A binder for this site on the MGS-like domain of the *Thermotoga neapolitana* carbamoyl phosphate synthase large chain faces a problem of mixed chemistry: nonpolar side chains, which favor burial, lie close to acidic and basic ones, which are costly to strip of water. All structures and outcomes here come from computed models of the complex, with nothing measured experimentally.

Target sequence: NPLPTEGAILATIADKDKRDAIPLLAHLADMGFEIYATKGTAKALQSHGVDVKVVPKVGEGRPDVIDLLEQGKISLVVITQSSDEPSLVAVSHGKDPFKVEGRRTVGYMIRTTALKRKIPYLTTVEALRAAVAAIRKMKRGSIVKVRKLTDTWKM

Starting minibinder, 65 residues: SMPRWKEYLLLALAIAYGPGSPEGQRILKKIKTKEQAIEYVKDAIKRHPEKKNMLESMLERIEEA

Predicted complex (target, then binder):
Amino acid sequence: NPLPTEGAILATIADKDKRDAIPLLAHLADMGFEIYATKGTAKALQSHGVDVKVVPKVGEGRPDVIDLLEQGKISLVVITQSSDEPSLVAVSHGKDPFKVEGRRTVGYMIRTTALKRKIPYLTTVEALRAAVAAIRKMKRGSIVKVRKLTDTWKM
Amino acid sequence: SMPRWKEYLLLALAIAYGPGSPEGQRILKKIKTKEQAIEYVKDAIKRHPEKKNMLESMLERIEEA
């Protein structure tokens, strides 16, 4: 799934990752992306001066994060869980699902729905950092091409 | 390609048993119709009242599908 250069981002960031991830999301907003986020992530973004649309988690009302993904308007998902996203790893190894379930279920639901919809998703701060850099280079190249065209028109 | 109601059942099973659980997978294999899925999730709400809001949200989606 190629990285987008425009559109809307759905973000849900683990508390431990917010310090590093929020400024990166702010960079994407500065590039023109619309940001949707769950409540805790939205508060952190708002505190960083980012315009953000708050979206409910599953069970907190509709339309929620799943509805948003199903609408096809989301171009990129950023869900950063702890490096011990153990619910998926533990279950794949036959471990008790009730011991690994819990507040990570929303992340699983977002990732599963995004995969079905073929929406690119990023699960680590490192991946987000790389994506920001890549997207910035892609847009910089596009901006250069547009500028050359307008230069010939003597606006 | 999986019917939409079955996709939502998968998410309901993840809520009840955790993502990708063997128990959830066994239940998924046993349920063949949308009506069976609706009955299962209604029963799951009774058995997991702490997850009621999330399970009800999935039940709504199954019914809409």
């Amino acid at each position: 799934n190629p990285l987008p250069t425009e559109g809307a981002i759905l973000a849900t960031i683990a508390d431990k990752d917010k310090r590093d991830a929020i400024p990166l999301l702010a960079h994407l907003a500065d590039m023109g992306f619309e940001i949707y986020a769950t409540k805790g992530t939205a508060k952190a973004l708002q505190s960083h001066g980012v315009d953000v649309k708050v979206v409910p988690k599953v069970g907190e009302g509709r339309p929620d994060v799943i509805d948003l993904l199903e609408q096809g308007k989301i171009s990129l998902v950023v869900i950063t869980q702890s490096s011990d996203e153990p619910s998926l790893v533990a279950v794949s190894h036959g471990k008790d699902p009730f011991k690994v379930e819990g507040r990570r279920t929303v992340g699983y639901m977002i990732r599963t729905t995004a995969l079905k919809r073929k929406i690119p998703y990023l699960t680590t701060v490192e991946a987000l950092r790389a994506a920001v850099a890549a997207i910035r280079k892609m847009k910089r190249g596009s901006i250069v091409k547009v500028r050359k065209l307008t230069d010939t028109w003597k606006m | 390609s999986m019917p939409r109601w079955k996709e939502y059942l998968l998410l309901a099973l993840a809520i009840a048993y955790g993502p990708g659980s063997p128990e959830g997978q066994r239940i998924l294999k046993k349920i063949k119709t949308k009506e069976q899925a609706i009955e299962y999730v209604k029963d799951a709400i009774k058995r997991h009242p702490e997850k009621k809001n999330m399970l009800e949200s999935m039940l709504e989606r199954i019914e809409e599908a």

The binder's first helix lies against target Tyr108, Met109, Thr112 and Lys116, while its fourth meets target Val58, Gly59 and a charged patch around Arg62. Each mutant is built on the running best, initially this design, and compared with it.

M54R replaces a binder methionine resting against target Val58 and Thr105. The substitution is predicted to weaken binding. No reliable bound arrangement emerges, perhaps because a charge is hard to accommodate beside nonpolar Val58.

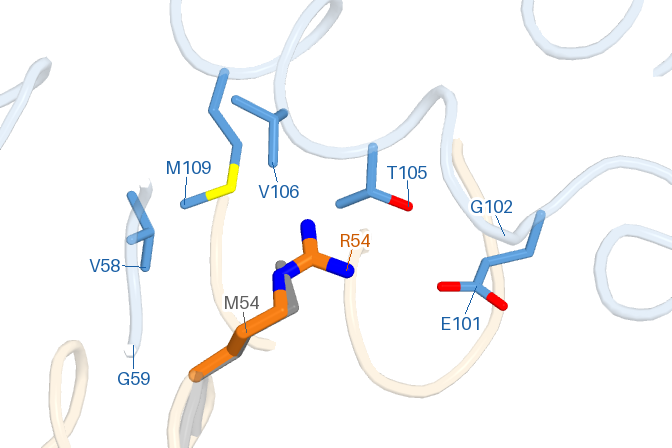
M54R is overlaid on the earlier pose near target Val58, Thr105 and Met109, with the old side chain gray, the new one orange and target residues blue. The close-ups each come from a single predicted structure, whose polar contacts are dashed; a bond that most other predictions lack is treated as absent in the text.

N53D turns the binder amide touching target Gly59 into an acid. Predicted affinity is lower. Asp53 keeps that contact, but the binder shifts; a carboxylate may lose water here without gaining a positive partner.

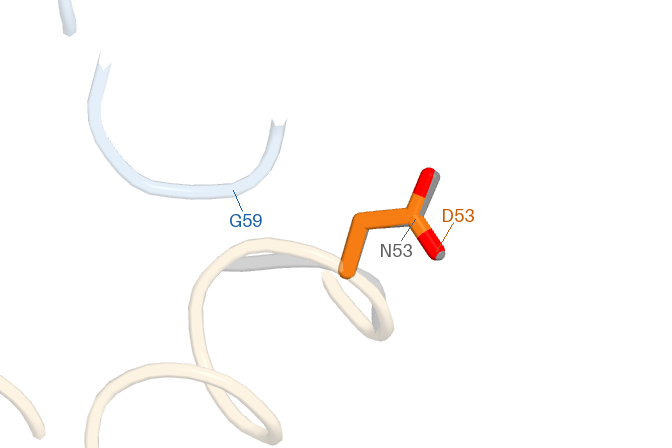
N53D is shown at target Gly59, with the old binder overlaid on the new pose.

A16L enlarges a first-helix alanine that has no consistent contact with the target. This is predicted to stabilize the complex, and the mutant becomes the running best. Leu16 makes no regular contact either, so the interface does not explain the gain; better packing within the binder is one possibility.

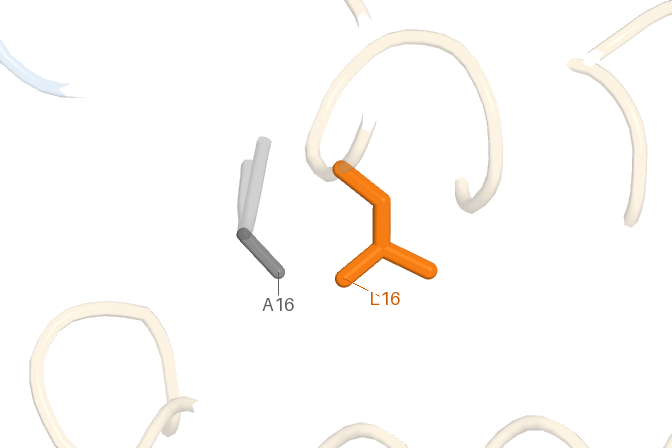
A16L is shown with no target residue near enough to draw.

L10E puts an acid in place of a first-helix leucine that grazes target Tyr108. Predicted affinity is higher, and L10E is carried forward with A16L. Glu10 forms a salt bridge with target Lys116, probably making better use of a position at the interface's edge.

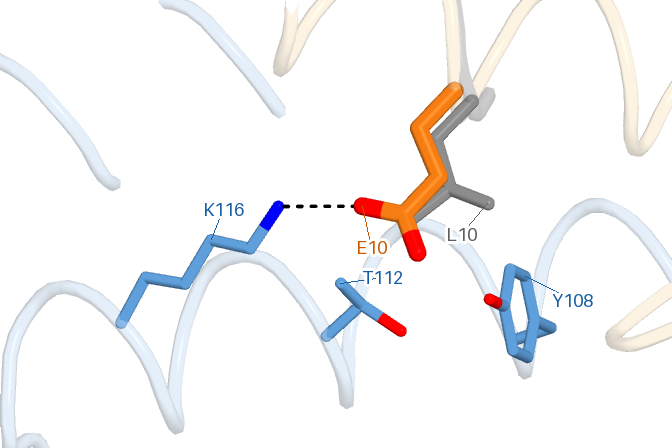
L10E appears with target Tyr108, Thr112 and Lys116.

I15L moves the side-chain branch of binder Ile15, which leans on target Met109. The change is predicted to diminish binding. Leu15 reaches both Thr105 and Met109 on the target, suggesting that the shape of the fit matters more than touching additional residues.

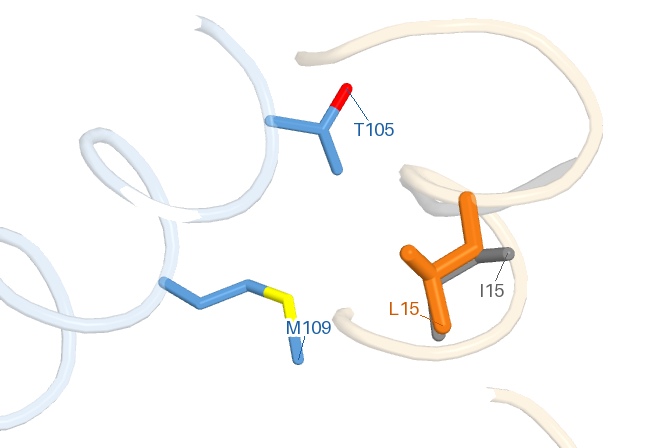
I15L is shown beside target Thr105 and Met109.

R4L removes a first-helix arginine that pairs with target Glu70 but sits near the like charge of target Arg117. Predicted affinity is essentially unchanged, so Arg4 stays. Leu4 only brushes those residues, and the lost attraction and relieved repulsion may cancel.

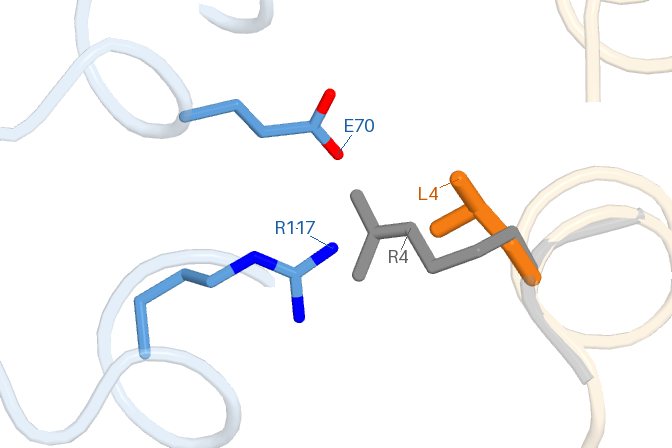
R4L appears with target Glu70 and Arg117.

L11Y+M54Y introduces tyrosines where binder Leu11 meets target Met109 and binder Met54 meets target Val58. Predicted binding stays about level, and neither is kept. Tyr11 lies against target Tyr108, Met109 and Thr112, hydrogen bonding to Thr113 and the backbone, while Tyr54 touches target Val58, Gly59 and Phe98. Elsewhere, binder Glu7 pairs with target Lys116 and binder Ile15 reaches Phe98. The new contacts may merely repay the cost of burying hydroxyls, or one substitution may offset the other.

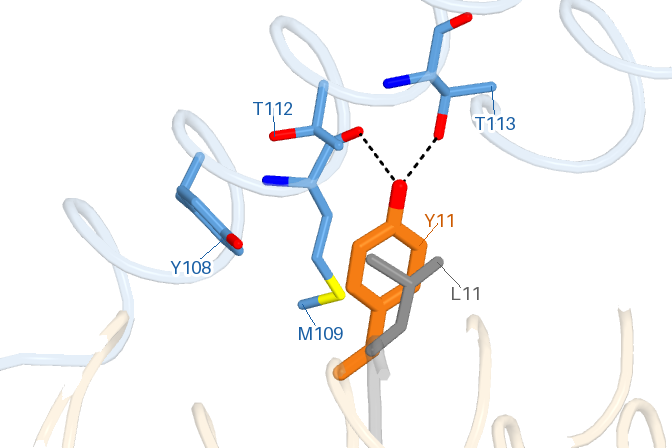
L11Y is shown among target Tyr108, Met109, Thr112 and Thr113.

P19Q replaces a binder loop proline that sits against target Tyr108. It is predicted to destabilize the complex. Gln19 still touches the tyrosine, so the cost may lie in a loop no longer stiffened by proline's ring.

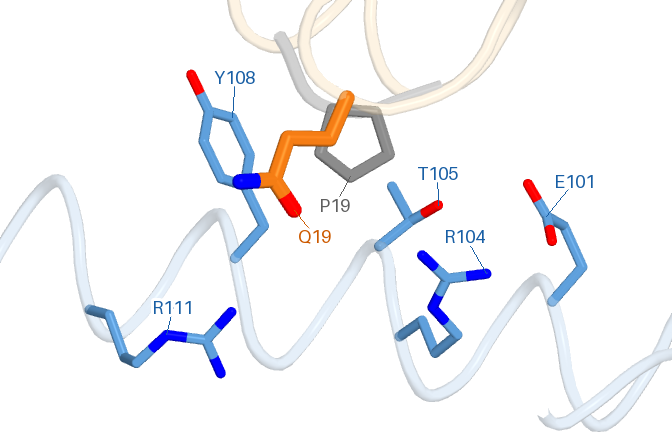
P19Q appears near target Arg104, Thr105 and Tyr108.

E60F+R61A alters two fourth-helix charges: Glu60 pairs with target Arg62, while Arg61 bridges target Asp64 and Asp67 and lies along Ile66 and the like-charged Arg62. Predicted affinity is far lower. The models settle on no dependable pose, plausibly because the salt bridges are gone, though this mutant cannot apportion the loss.

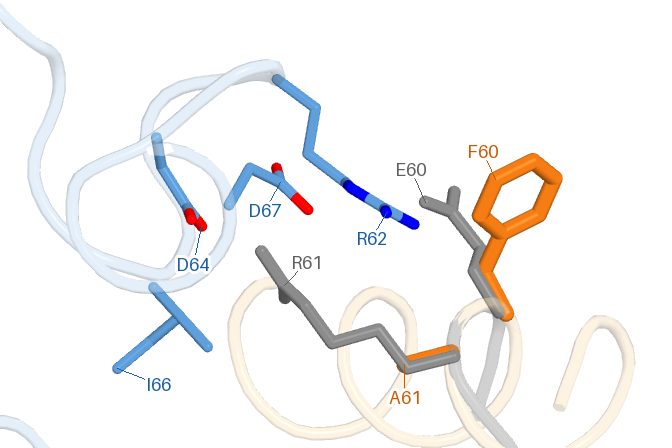
E60F+R61A is overlaid on the earlier pose at target Arg62, Asp64, Ile66 and Asp67.

E64D shortens another fourth-helix acid paired with target Arg62. The predicted effect on binding is negligible, and Glu64 remains. Asp64 of the binder has no persistent target contact, which suggests that this bridge is dispensable, at least with Glu60 present.

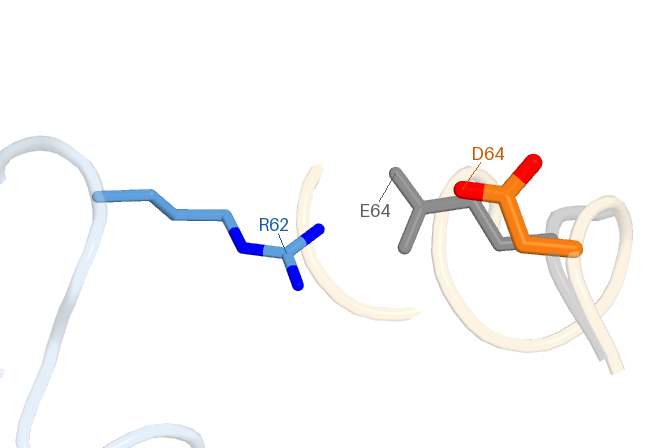
E64D is shown with target Arg62.

P19Y offers target Tyr108 an aromatic neighbor in place of the binder proline touching it. The substitution is predicted to weaken binding. Tyr19 preserves the contact, as glutamine did, again pointing to proline's shape or rigidity as the useful feature.

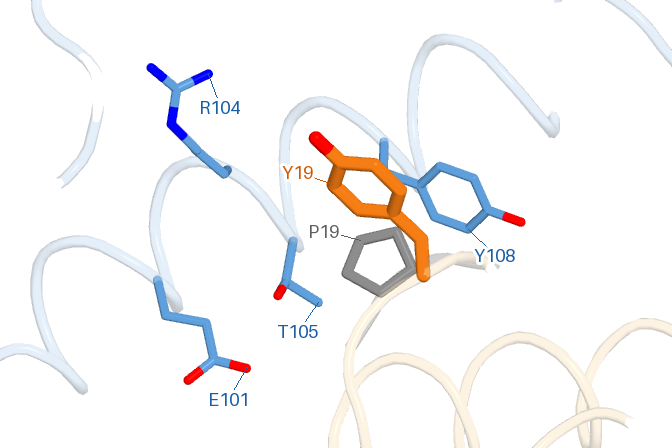
P19Y appears with target Glu101, Arg104, Thr105 and Tyr108.

R61V changes only the binder arginine that bridges target Asp64 and Asp67. This is predicted to destabilize the complex severely. No credible pose is found, presumably because short, neutral valine cannot engage the acids. Losing Arg61 could therefore account for the E60F+R61A result too.

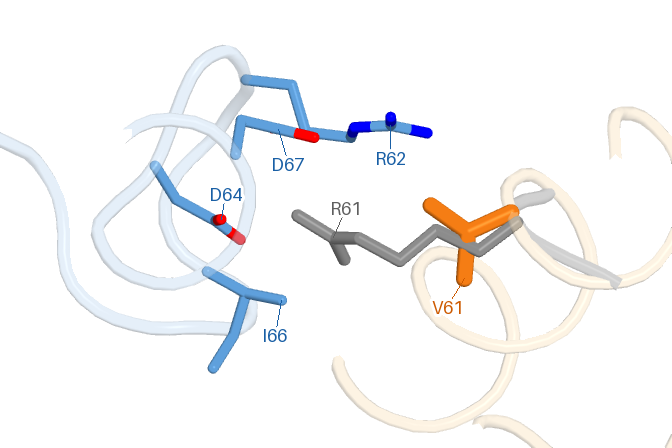
R61V is overlaid on the earlier pose beside target Arg62, Asp64, Ile66 and Asp67.

N53G removes the binder side chain resting on target Gly59. Predicted affinity drops. Gly53 scarcely reaches the target, and its flexibility may also loosen the fourth helix.

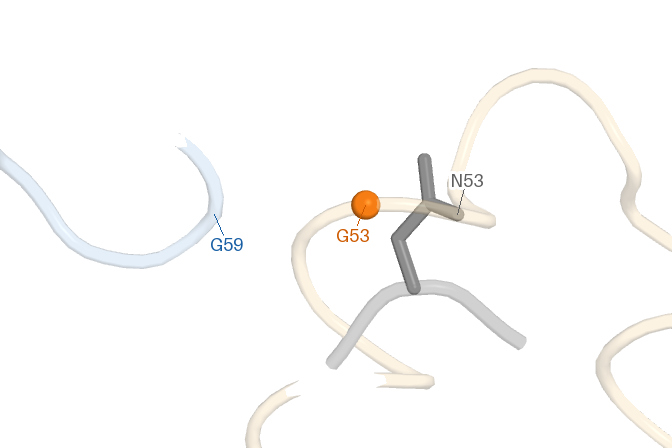
N53G is shown opposite target Gly59.

M58G strips away a fourth-helix methionine that contacts target Met109. It is predicted to diminish binding greatly. The binder can no longer be placed with confidence, probably because glycine leaves a nonpolar cavity and supports a helix poorly.

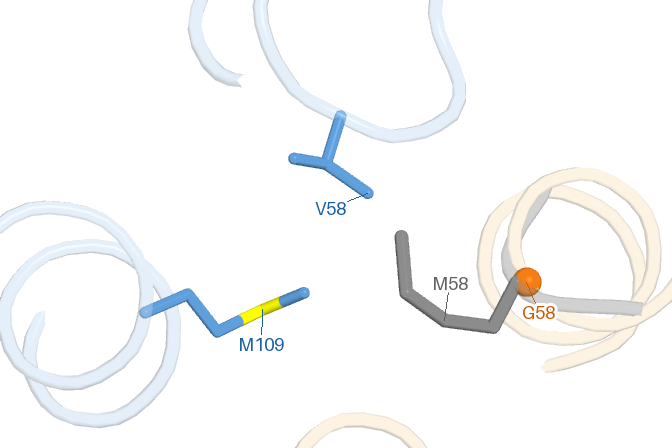
M58G is overlaid on the earlier pose near target Val58 and Met109.

I15L+N53E changes the binder residues touching target Met109 and Gly59, respectively. Predicted affinity is much lower, and the bound arrangement becomes uncertain. I15L alone cost less, so Glu53 probably adds to the damage, echoing aspartate at that position.

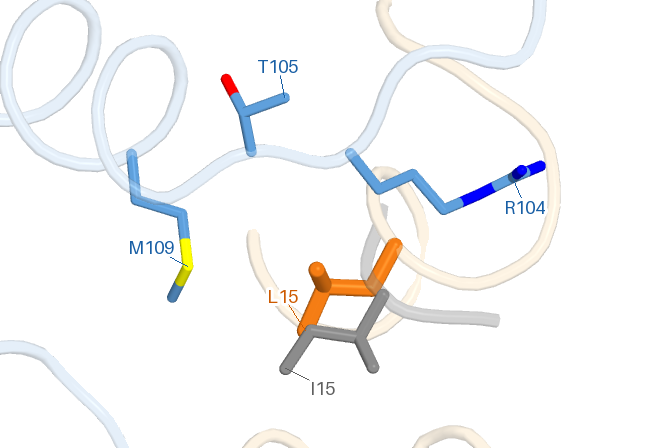
I15L appears with target Arg104, Thr105 and Met109.

G20N+N53K replaces a binder loop glycine that skims target Tyr108, along with the asparagine at target Gly59. Predicted binding hardly moves, and the pair is set aside. Asn20 rests on Tyr108 and hydrogen bonds to it, while Lys53 retains the Gly59 contact. Position 53 may tolerate a base better than an acid, although Asn20 could be masking a loss.

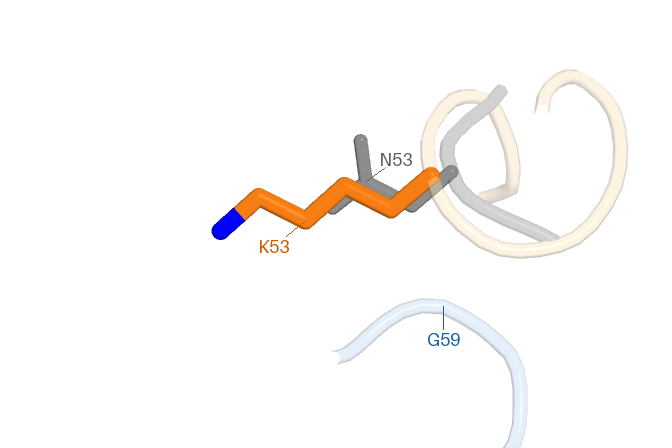
N53K is shown beside target Gly59.

E7F+L11F places phenylalanines a turn apart on the first helix, where Glu7 touches target Lys116 and Leu11 touches target Met109. Together they are predicted to boost binding, and both join the running best. Phe7 covers target Thr112 and Lys116, Phe11 spans target Tyr108, Met109 and Thr112, and binder Arg4 no longer lies close to target Arg117. The rings likely bury more nonpolar surface, but neither can be credited alone.

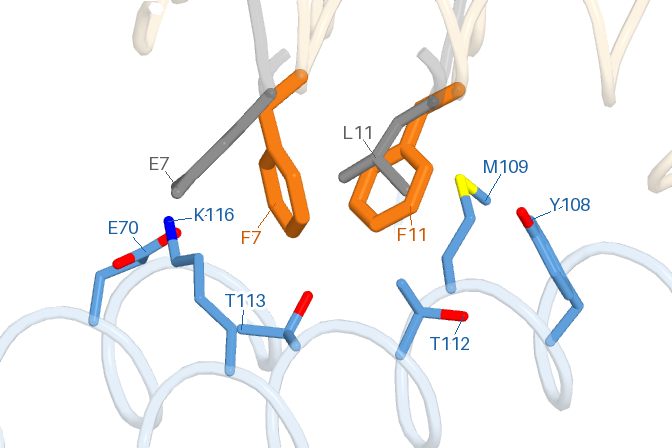
E7F+L11F appears with target Tyr108, Met109, Thr112 and Lys116.

I15N puts a small amide where binder Ile15 meets target Met109. The substitution is predicted to weaken binding sharply. Asn15 contacts target Thr105 instead, and binder Met54 now reaches Met109, apparently without making up for the lost isoleucine.

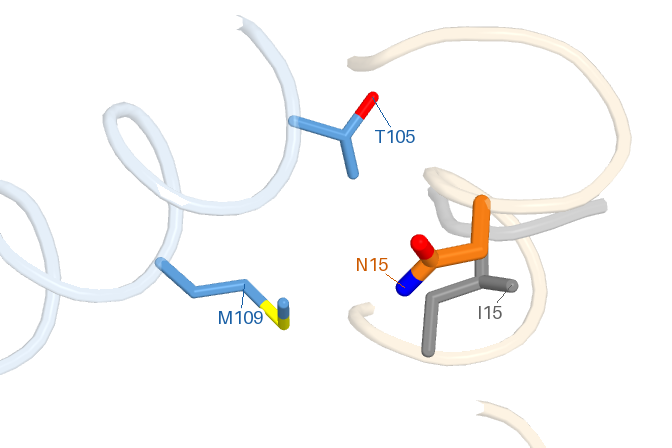
I15N is shown with target Thr105 and Met109.

I15Q exchanges the same isoleucine on target Met109 for a longer amide. Here too, predicted affinity is far lower. Gln15 makes only glancing contact with target Val58, Thr105 and Met109, though the backbone of binder Ala14 gains a hydrogen bond to Thr105. Both amides suggest that polarity suits this spot poorly.

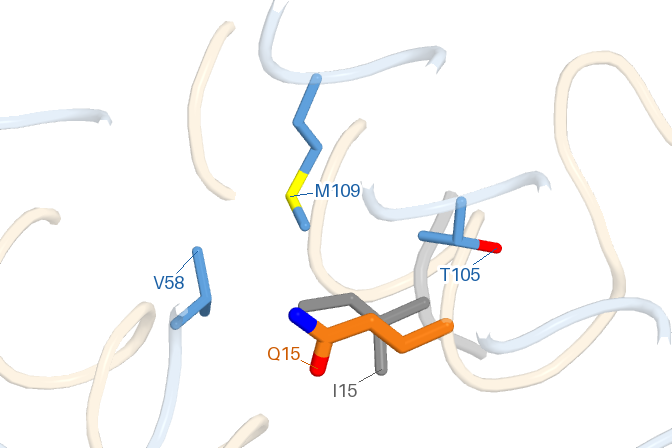
I15Q appears with target Val58, Thr105 and Met109.

The best design overall is E7F+L10E+L11F+A16L, with a predicted affinity far higher than that of the start and a confidently modelled interface.

Final sequence: SMPRWKFYLEFALAILYGPGSPEGQRILKKIKTKEQAIEYVKDAIKRHPEKKNMLESMLERIEEA

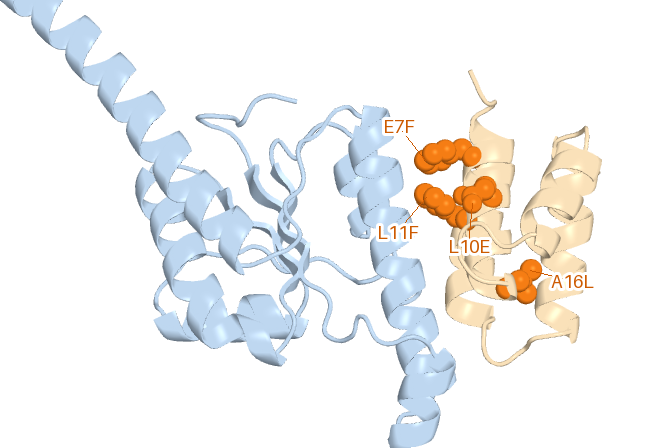
The final complex is shown with the target pale blue, the binder pale orange and the substituted side chains as orange spheres.

The predictions favor a binder that covers target Met109 and its surroundings with well-fitted nonpolar side chains: isoleucine at 15, methionine at 58, and phenylalanines at 7 and 11, judged as a pair. At the charged patch they favor Arg61 reaching target Asp64 and Asp67, whereas the bridges from binder Arg4 and Glu64 appear replaceable.

Around these positions, the models prefer binder Pro19 against target Tyr108, an uncharged residue such as Met54 against target Val58, and Asn53 at target Gly59. They also favor Leu16, despite its lack of steady target contact, and Glu10, which initially pairs with target Lys116 but hydrogen bonds to Tyr108 in the final model. The changes to avoid are amides or even leucine at 15, acids at 53, arginine at 54, glycine at 53 or 58, and the loss of Pro19 or Arg61. Extra contacts alone are no assurance of higher predicted affinity.